# Shaping a nanobody against a bacterial isomerase

A cysteine sits in the middle of a largely helical site on the target, bacterial 5-carboxymethyl-2-hydroxymuconate isomerase, with small side chains nearby and charged ones around the rim.

Target sequence: MPIITVSGIHNPSLDLNGLSKQIKRAVSGVGKLKLTEEQVTVFFPPDMNGIPHSEEIVVKIEGLFESPERTSAVRKTLANCVGAVVESFAREHLRHCRLIEVLVYEFRPATGFASIELKPEKEETQSD

Starting nanobody: EVQLVESGGGLVQAGGSLRLSCVASGIDVSDTLLAWYRQPPGNERDWVATILGSAINYADSVKGRFTVSRDNAKNTLYLQMNSLEPEDTATYYCWDFFKKIWGQGTLVTVSS

Folding the sequences together gives this model.
């Protein structure tokens, strides 16, 4: 499941939940990826410098499992459609932003991956 | 009801130009992530360009030859295609990434 990290937004009053939703919708619109919005995770890490202006935004799309359908062309489409969402947000809300970069990283789970699902304590299982 | 309707396709000689239109209803073309795709005969649909607000991006194969624009008053997305080559022959589709809706397509044939 891809993880999208959007770094460089320094105004906590902005609607980052709305931005996150648009990013997930854009990703799920790249049909060859076969991803739902719920399969995409988006983070907005703070910069400890606390710079008041957002001049550069870096988007890292990581954990994209390799597959024959996820060619370089599909990954470029992914980078461009996520980039368009972030660019539109920056043009509206981040007037000092001068650069947006989107980096897409493929992942081969056979080289090192674990998935551990922690479910809430379930109701007692009934048997007849 | 959301609908996208493409038009403007036809037969053109290599080196020529065409302008495609995608008229939208049920959505506002200024508030959604729109794209042009094309499907060459016997092939899958390929991404051509995206637009959201003033953010416009192109596939490498069409940069410098194709231009996307939008007329918000007519709720219409355009694709201006210049310096057309036979490999641009395809059915061209409008796609809404957010609503996940395709248009019906318009056929462009570029003869050598």
């Amino acid at each position: 499941m891809p993880i999208i990290t959007v770094s460089g937004i320094h105004n906590p009053s902005l609607d980052l939940n709305g931005l996150s939703k648009q990013i997930k919708r854009a990703v799920s619109g790249v049909g060859k990826l076969k991803l739902t919005e719920e399969q995409v995770t988006v983070f907005f890490p703070p910069d400890m410098n606390g710079i008041p202006h957002s001049e550069e935004i870096v988007v890292k799309i990581e954990g994209l499992f390799e597959s024959p359908e996820r060619t370089s062309a599909v990954r470029k489409t992914l980078a461009n459609c996520v980039g368009a969402v972030v660019e539109s947000f920056a043009r509206e809300h981040l007037r000092h932003c001068r650069l947006i970069e989107v980096l897409v990283y493929e992942f081969r789970p056979a080289t090192g991956f674990a998935s551990i699902e922690l479910k809430p304590e379930k109701e007692e299982t009934q048997s007849d | 009801e959301v609908q996208l309707v493409e038009s403007g396709g036809g037969l053109v000689q290599a080196g020529g130009s065409l302008r495609l239109s995608c008229v939208a209803s049920g959505i506002d073309v200024s508030d959604t992530l729109l794209a042009w795709y094309r499907q060459p005969p016997g092939n899958e649909r390929d991404w051509v360009a995206t637009i959201l607000g003033s953010a416009i991006n192109y596939a490498d194969s069409v940069k410098g030859r194709f231009t996307v624009s939008r007329d918000n008053a007519k709720n219409t997305l355009y694709l201006q295609m210049n310096s057309l080559e036979p490999e641009d022959t395809a059915t061209y589709y409008c796609w809404d990434f957010f609503k996940k809706i395709w248009g019906q397509g318009t056929l462009v044939t570029v003869s050598s």

Every structure and outcome here is a computed prediction, untested in the laboratory. Numbering runs sequentially along each chain, without an antibody scheme.

That cysteine is the target's C81, and the starting binder meets it with L33 and F97, from its CDR1 and CDR3 binding loops. Each round makes one substitution in the reference, the best design so far.

## Round 1: S54→R

S54, in the binder's CDR2, only grazes the target's R91. What does a long, positive side chain do here?

Result: The substitution is predicted to be helpful and joins the reference. R54 lies against R91 and hydrogen-bonds to its backbone, which probably outweighs the repulsion between like charges.

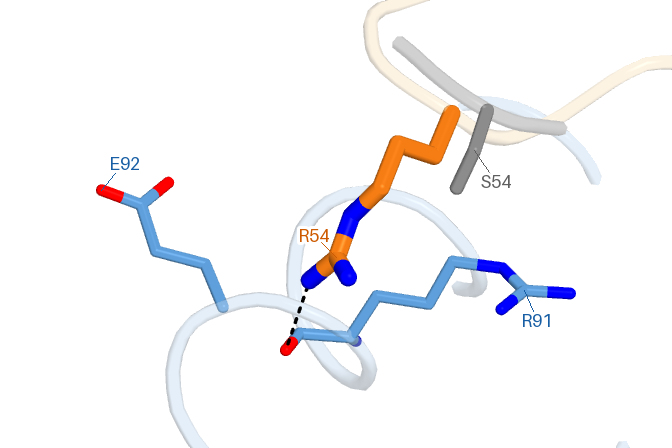
S54→R beside the target's R91 and E92, with the old side chain gray, the new one orange and target residues blue. Here and below, any dashes link polar atoms that lie close in one sampled model; the text counts only contacts that most of the models share.

## Round 2: L52→N

The binder's L52, in CDR2, rests on the target's V85 and S88. Can a polar residue of similar size stand in?

Result: Computed binding goes down, so L52 stays. N52 touches A84 and S88 but leaves V85, suggesting that a useful hydrophobic contact is lost.

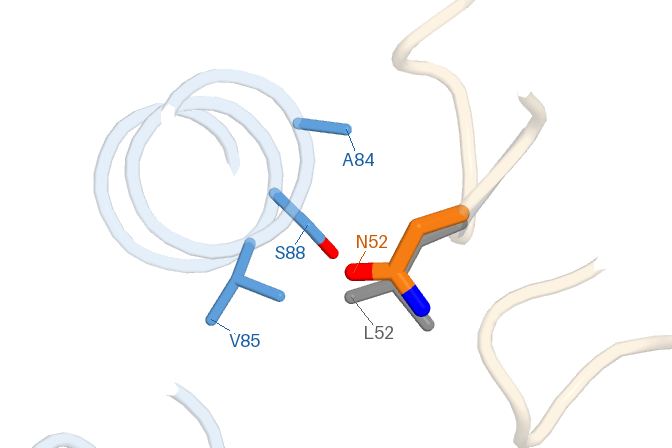
L52→N with the target's A84, V85 and S88.

## Round 3: A55→D

A55, in CDR2, sits against the target's A84, E87 and S88. How does an acid fare?

Result: It scores far below the reference, and no reliable bound arrangement emerges. Crowding and repulsion from E87 are plausible causes.

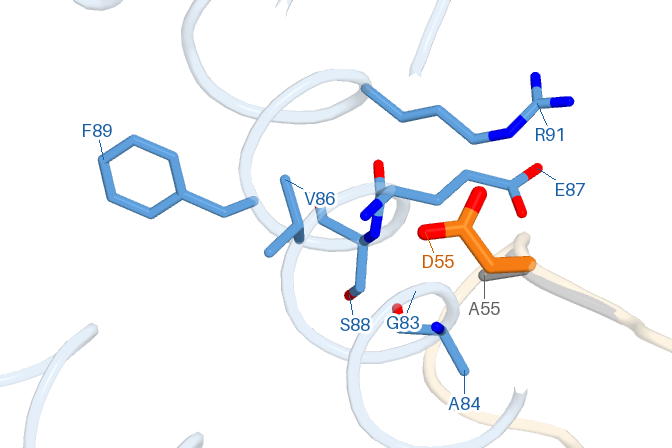
A55→D laid onto the earlier design's pose, near the target's A84, E87 and S88.

## Round 4: F98→W

The binder's F98, in CDR3, contacts the target's Q22, R25 and A26. What happens with a larger ring?

Result: Computed binding goes up, and W98 is carried forward. It keeps Q22 and R25 but gives up A26. Elsewhere, the binder's T50 reaches C81 and its N57 hydrogen-bonds to the backbone of the target's N80, so the gain may come from a shift in overall seating.

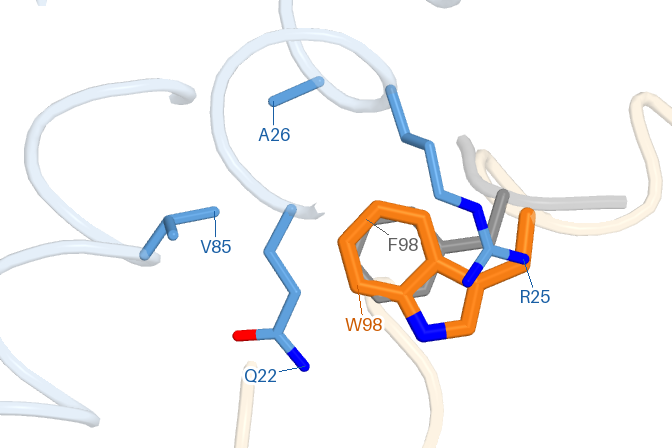
F98→W with the target's Q22, R25 and A26.

## Round 5: A55→F

A55 still meets the target's A84, E87 and S88. How does an uncharged aromatic ring compare?

Result: The change is predicted to be very harmful, leaving no dependable pose. Since both aspartate and phenylalanine do badly, lack of room is the simplest explanation.

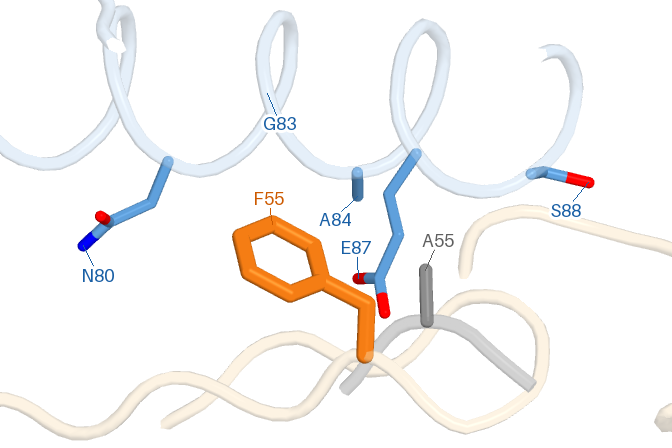
A55→F with the target's A84, E87 and S88.

## Round 6: L52→Q

L52 covers the target's V85 and S88. What about an amide longer than asparagine?

Result: Computed binding drops sharply. Q52 keeps both contacts and even hydrogen-bonds to the target's Q22, so contacts alone do not explain the loss. Burying a polar group beside valine may be costly.

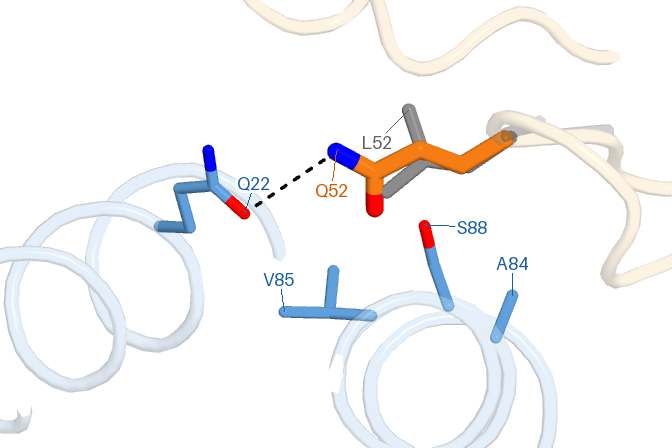
L52→Q with the target's Q22, V85 and S88.

## Round 7: R54→D

The binder's R54 bonds to the backbone of the target's R91, close to its positive charge. What does reversing the binder's charge do?

Result: The variant scores below the reference. D54 only brushes the target's E87 and R91, and the hydrogen bond is gone. Reach appears to matter more than opposite charge.

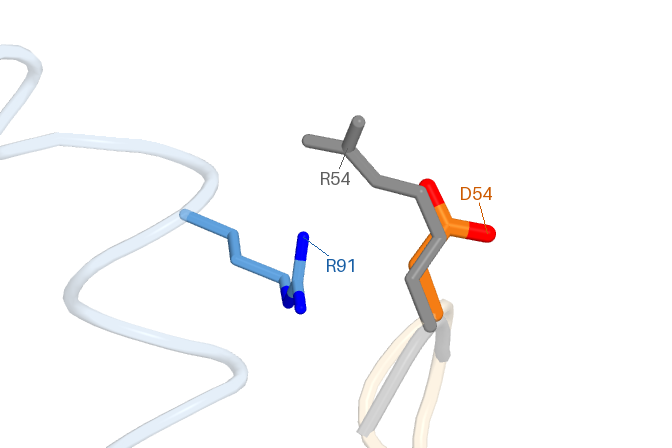
R54→D beside the target's R91.

## Round 8: L52→G

L52 leans on the target's V85 and S88. What if its side chain is removed?

Result: This is predicted to be very harmful, and the complex has no trustworthy pose. Glycine probably leaves a gap and may loosen CDR2.

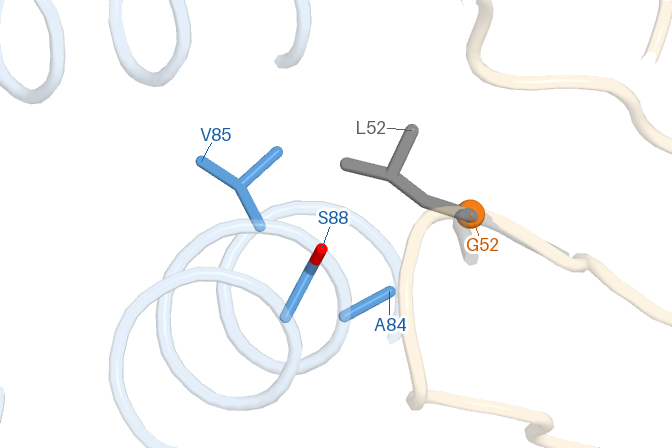
L52→G laid onto the earlier design's pose, near the target's A84, V85 and S88.

## Round 9: F97→L

The binder's F97, in CDR3, lies over the target's A26, G29 and C81. Will a smaller hydrophobic residue serve?

Result: Computed binding goes far down. L97 touches the same residues, but the binder's L33, E44 and T50 lose their packing against A26, K32 and C81, respectively. The ring may hold the wider interface in position.

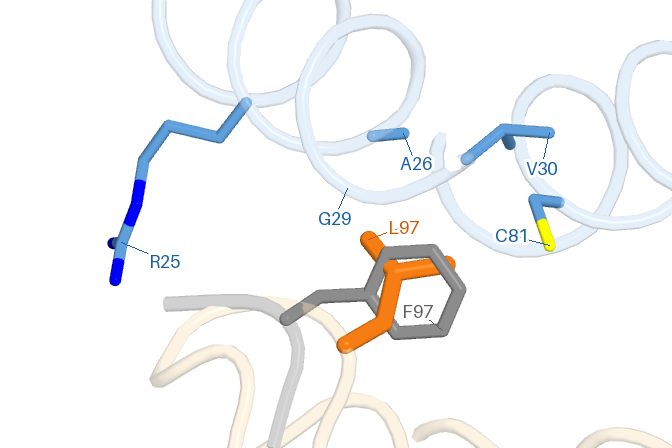
F97→L with the target's A26, G29 and C81.

## Round 10: T50→D

T50, in CDR2, touches the target's C81. How does a negative charge fare there?

Result: It scores far below the reference. D50 hardly reaches the target's N80, C81 and A84. The binder's W98 gains A26, but E44 loses its packing with K32 and N57 its bond to N80. This uncharged patch probably cannot compensate for stripping water from an acid.

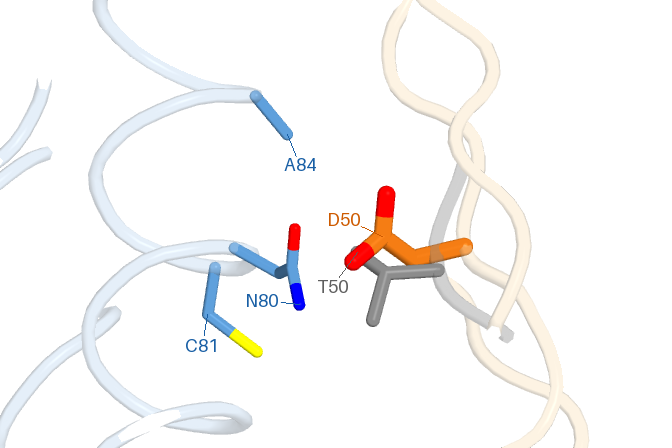
T50→D with the target's N80, C81 and A84.

## Round 11: W98→Y

The binder's W98 rests against the target's Q22 and R25. Is tyrosine interchangeable with it?

Result: The swap is predicted to be very harmful. Y98 keeps only R25, the T50 and N57 contacts from round 4 vanish, and E44 loses its packing with the target's K32. Why tyrosine unsettles so much is unclear.

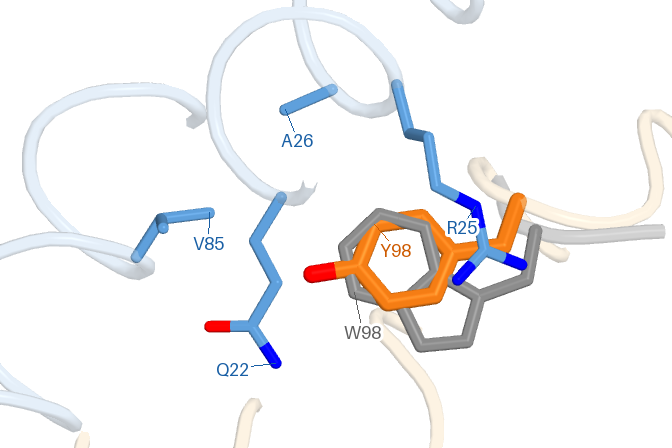
W98→Y with the target's Q22 and R25.

## Round 12: N57→R

N57, in CDR2, touches the target's N80 and hydrogen-bonds to its backbone. What does arginine change?

Result: Computed binding goes up, and R57 enters the reference. It hydrogen-bonds to N80 and lies along both N80 and A84, while the binder's W47 gains C81 and its K100 gains G29. The longer side chain likely helps by covering more of the helix.

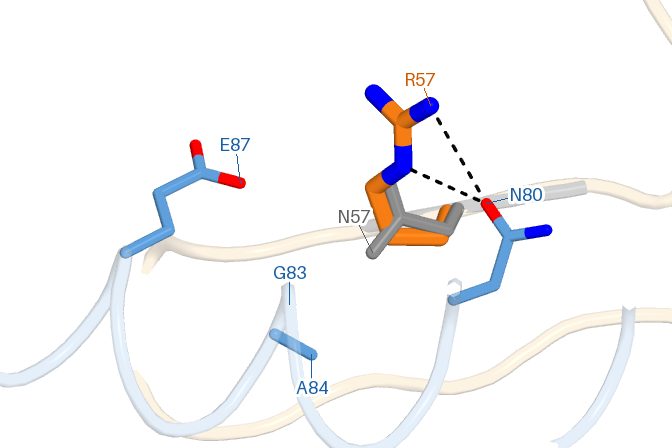
N57→R with the target's N80, A84 and E87.

## Round 13: W98→Q

W98 contacts the target's Q22 and R25, and its backbone now hydrogen-bonds to R25. Does this position need a ring?

Result: The substitution is predicted to be harmless but brings no gain, so W98 stays. Q98 touches and hydrogen-bonds to R25. The binder's F97 also reaches R25, and the backbone of L52 bonds to the target's S88, perhaps offsetting the lost Q22 contact.

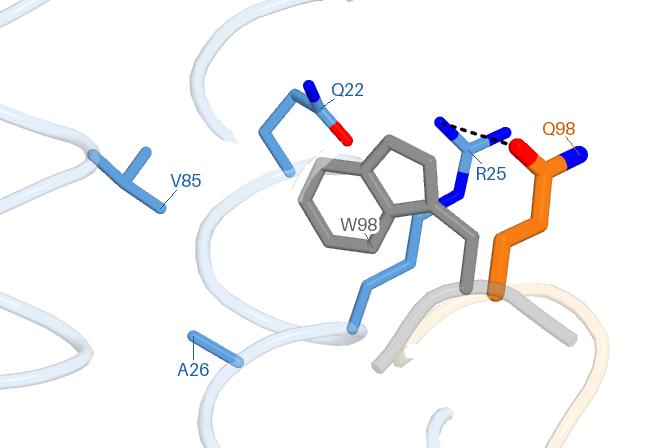
W98→Q with the target's Q22 and R25.

## Round 14: W98→F

With W98 against the target's Q22 and R25, what does restoring the original phenylalanine do?

Result: The variant scores level with the reference, which keeps W98. F98 makes the same contacts, backbone hydrogen bond included. Tryptophan's earlier advantage may have faded once R57 was present.

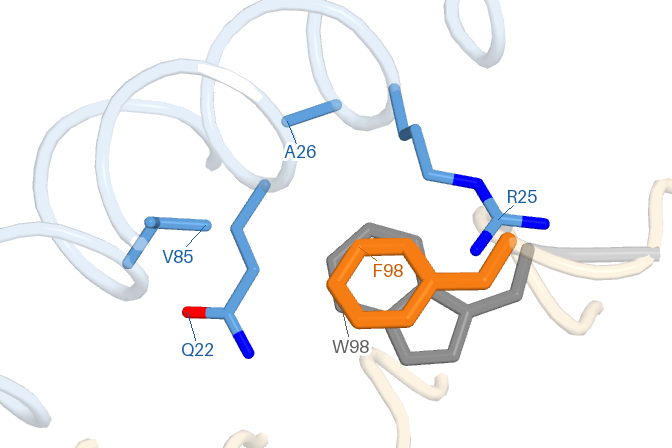
W98→F with the target's Q22, R25 and A26.

## Round 15: R57→T

The binder's R57 spans the target's N80 and A84, hydrogen-bonding to N80. Can a short polar residue do that job?

Result: Computed binding goes down. T57 touches N80 and bonds to its backbone but misses A84, as asparagine did, and the binder's K100 leaves G29. Length again seems to count.

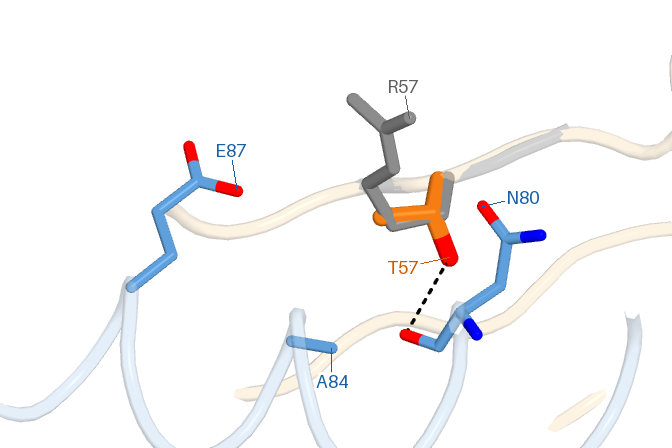
R57→T with the target's N80 and A84.

## Round 16: L52→A

L52 meets the target's V85 and S88. Is a methyl group enough?

Result: It scores far below the reference. A52 touches A84 and bonds to S88 through its backbone, but V85 is out of reach. The binder's R54 shifts away from R91's charge, and K100 loses G29. Nonpolar character without bulk seems insufficient.

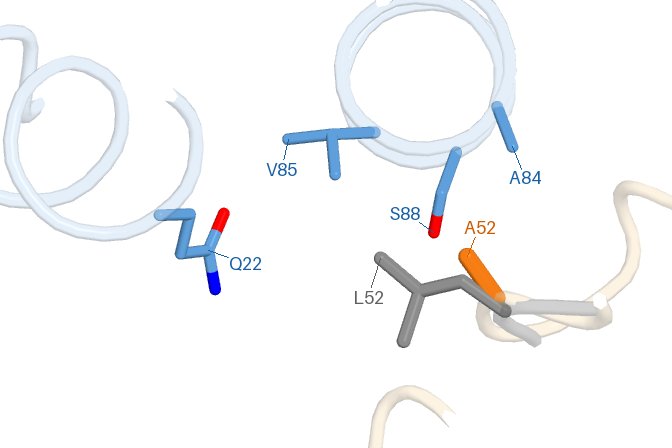
L52→A with the target's A84, V85 and S88.

## Round 17: L33→P

The binder's L33, in CDR1, contacts the target's A26. What does proline do here?

Result: The change is predicted to be very harmful. P33 has no lasting target contact, the binder's T50 loses C81, and its K100 loses packing with S28 and G29. A new salt bridge from the binder's D46 to the target's K32 does not compensate. Proline may distort the backbone as well as remove hydrophobic surface.

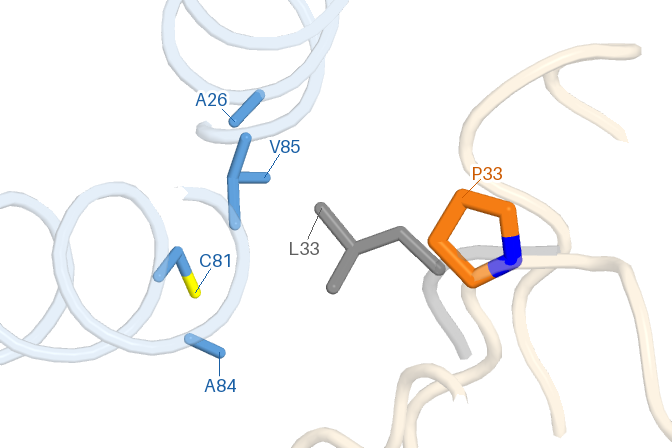
L33→P with the target's A26 and C81.

## Round 18: Y58→N

Y58, in CDR2, has only a glancing contact with the target's N80. Does replacing its ring matter?

Result: Computed binding is essentially unchanged, and Y58 stays. N58 is just as remote from N80, suggesting that this side chain contributes little to the interface.

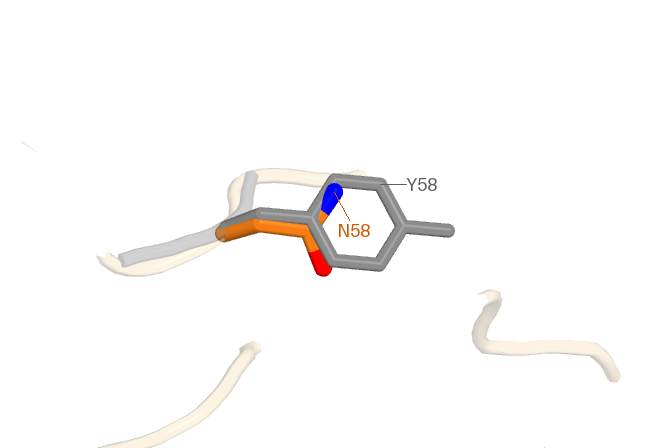
Y58→N, with no target residue close enough to be drawn.

## Round 19: L52→I

L52 sits on the target's V85 and S88. How does its isomer compare?

Result: The swap is predicted to be harmless, and the reference keeps L52. I52 holds V85 and S88 and adds A84, although the binder's K100 loses G29. Matching leucine's size and hydrophobicity appears sufficient.

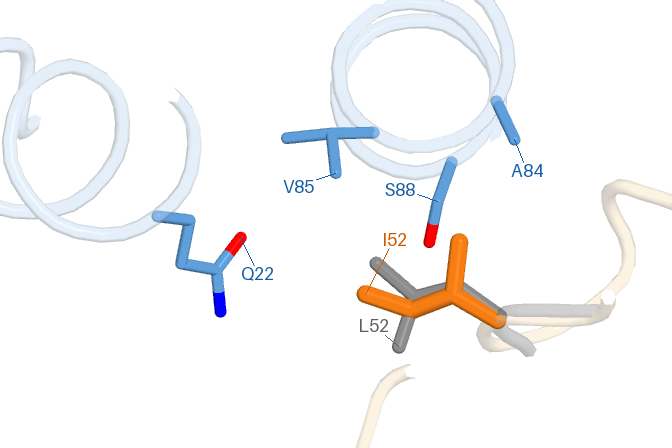
L52→I with the target's A84, V85 and S88.

## What this target wants

The best design carries S54→R/N57→R/F98→W. It scores far above the starting nanobody, and its interface is predicted with confidence.

Final nanobody: EVQLVESGGGLVQAGGSLRLSCVASGIDVSDTLLAWYRQPPGNERDWVATILGRAIRYADSVKGRFTVSRDNAKNTLYLQMNSLEPEDTATYYCWDFWKKIWGQGTLVTVSS

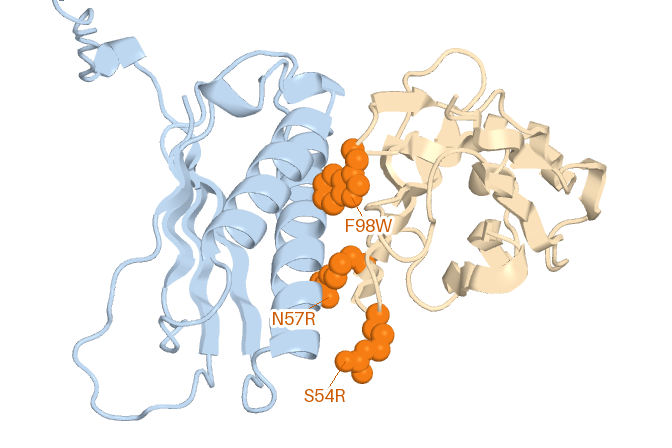
The whole final complex, with the target pale blue, the binder pale orange and the side chains changed from the start as orange spheres.

At the center, the predictions favor close, uncharged packing. The binder's F97 covers the target's A26, G29 and C81, supported by L33 and T50. Position 52 calls for leucine or isoleucine against the target's V85 and S88, and position 55 for something small like alanine.

Toward the edge, they favor reach: arginine at 54 to meet the backbone of the target's R91, and at 57 to span N80 and A84. Position 98, facing the target's R25, accepts tryptophan, phenylalanine or glutamine once R57 is present, and position 58 tolerates losing its ring.

The model also retains salt bridges from the binder's E44 and D60 to the target's K32 and K76, packing by W47 near C81, and hydrogen bonds from W95 and K100 to G29 and S28. These binder positions were never varied, so their importance is untested.

The predictions argue against acids at binder positions 50, 54 and 55, bulk at 55, polar or tiny residues at 52, threonine at 57, proline at 33, leucine at 97 and, at least before R57 is added, tyrosine at 98.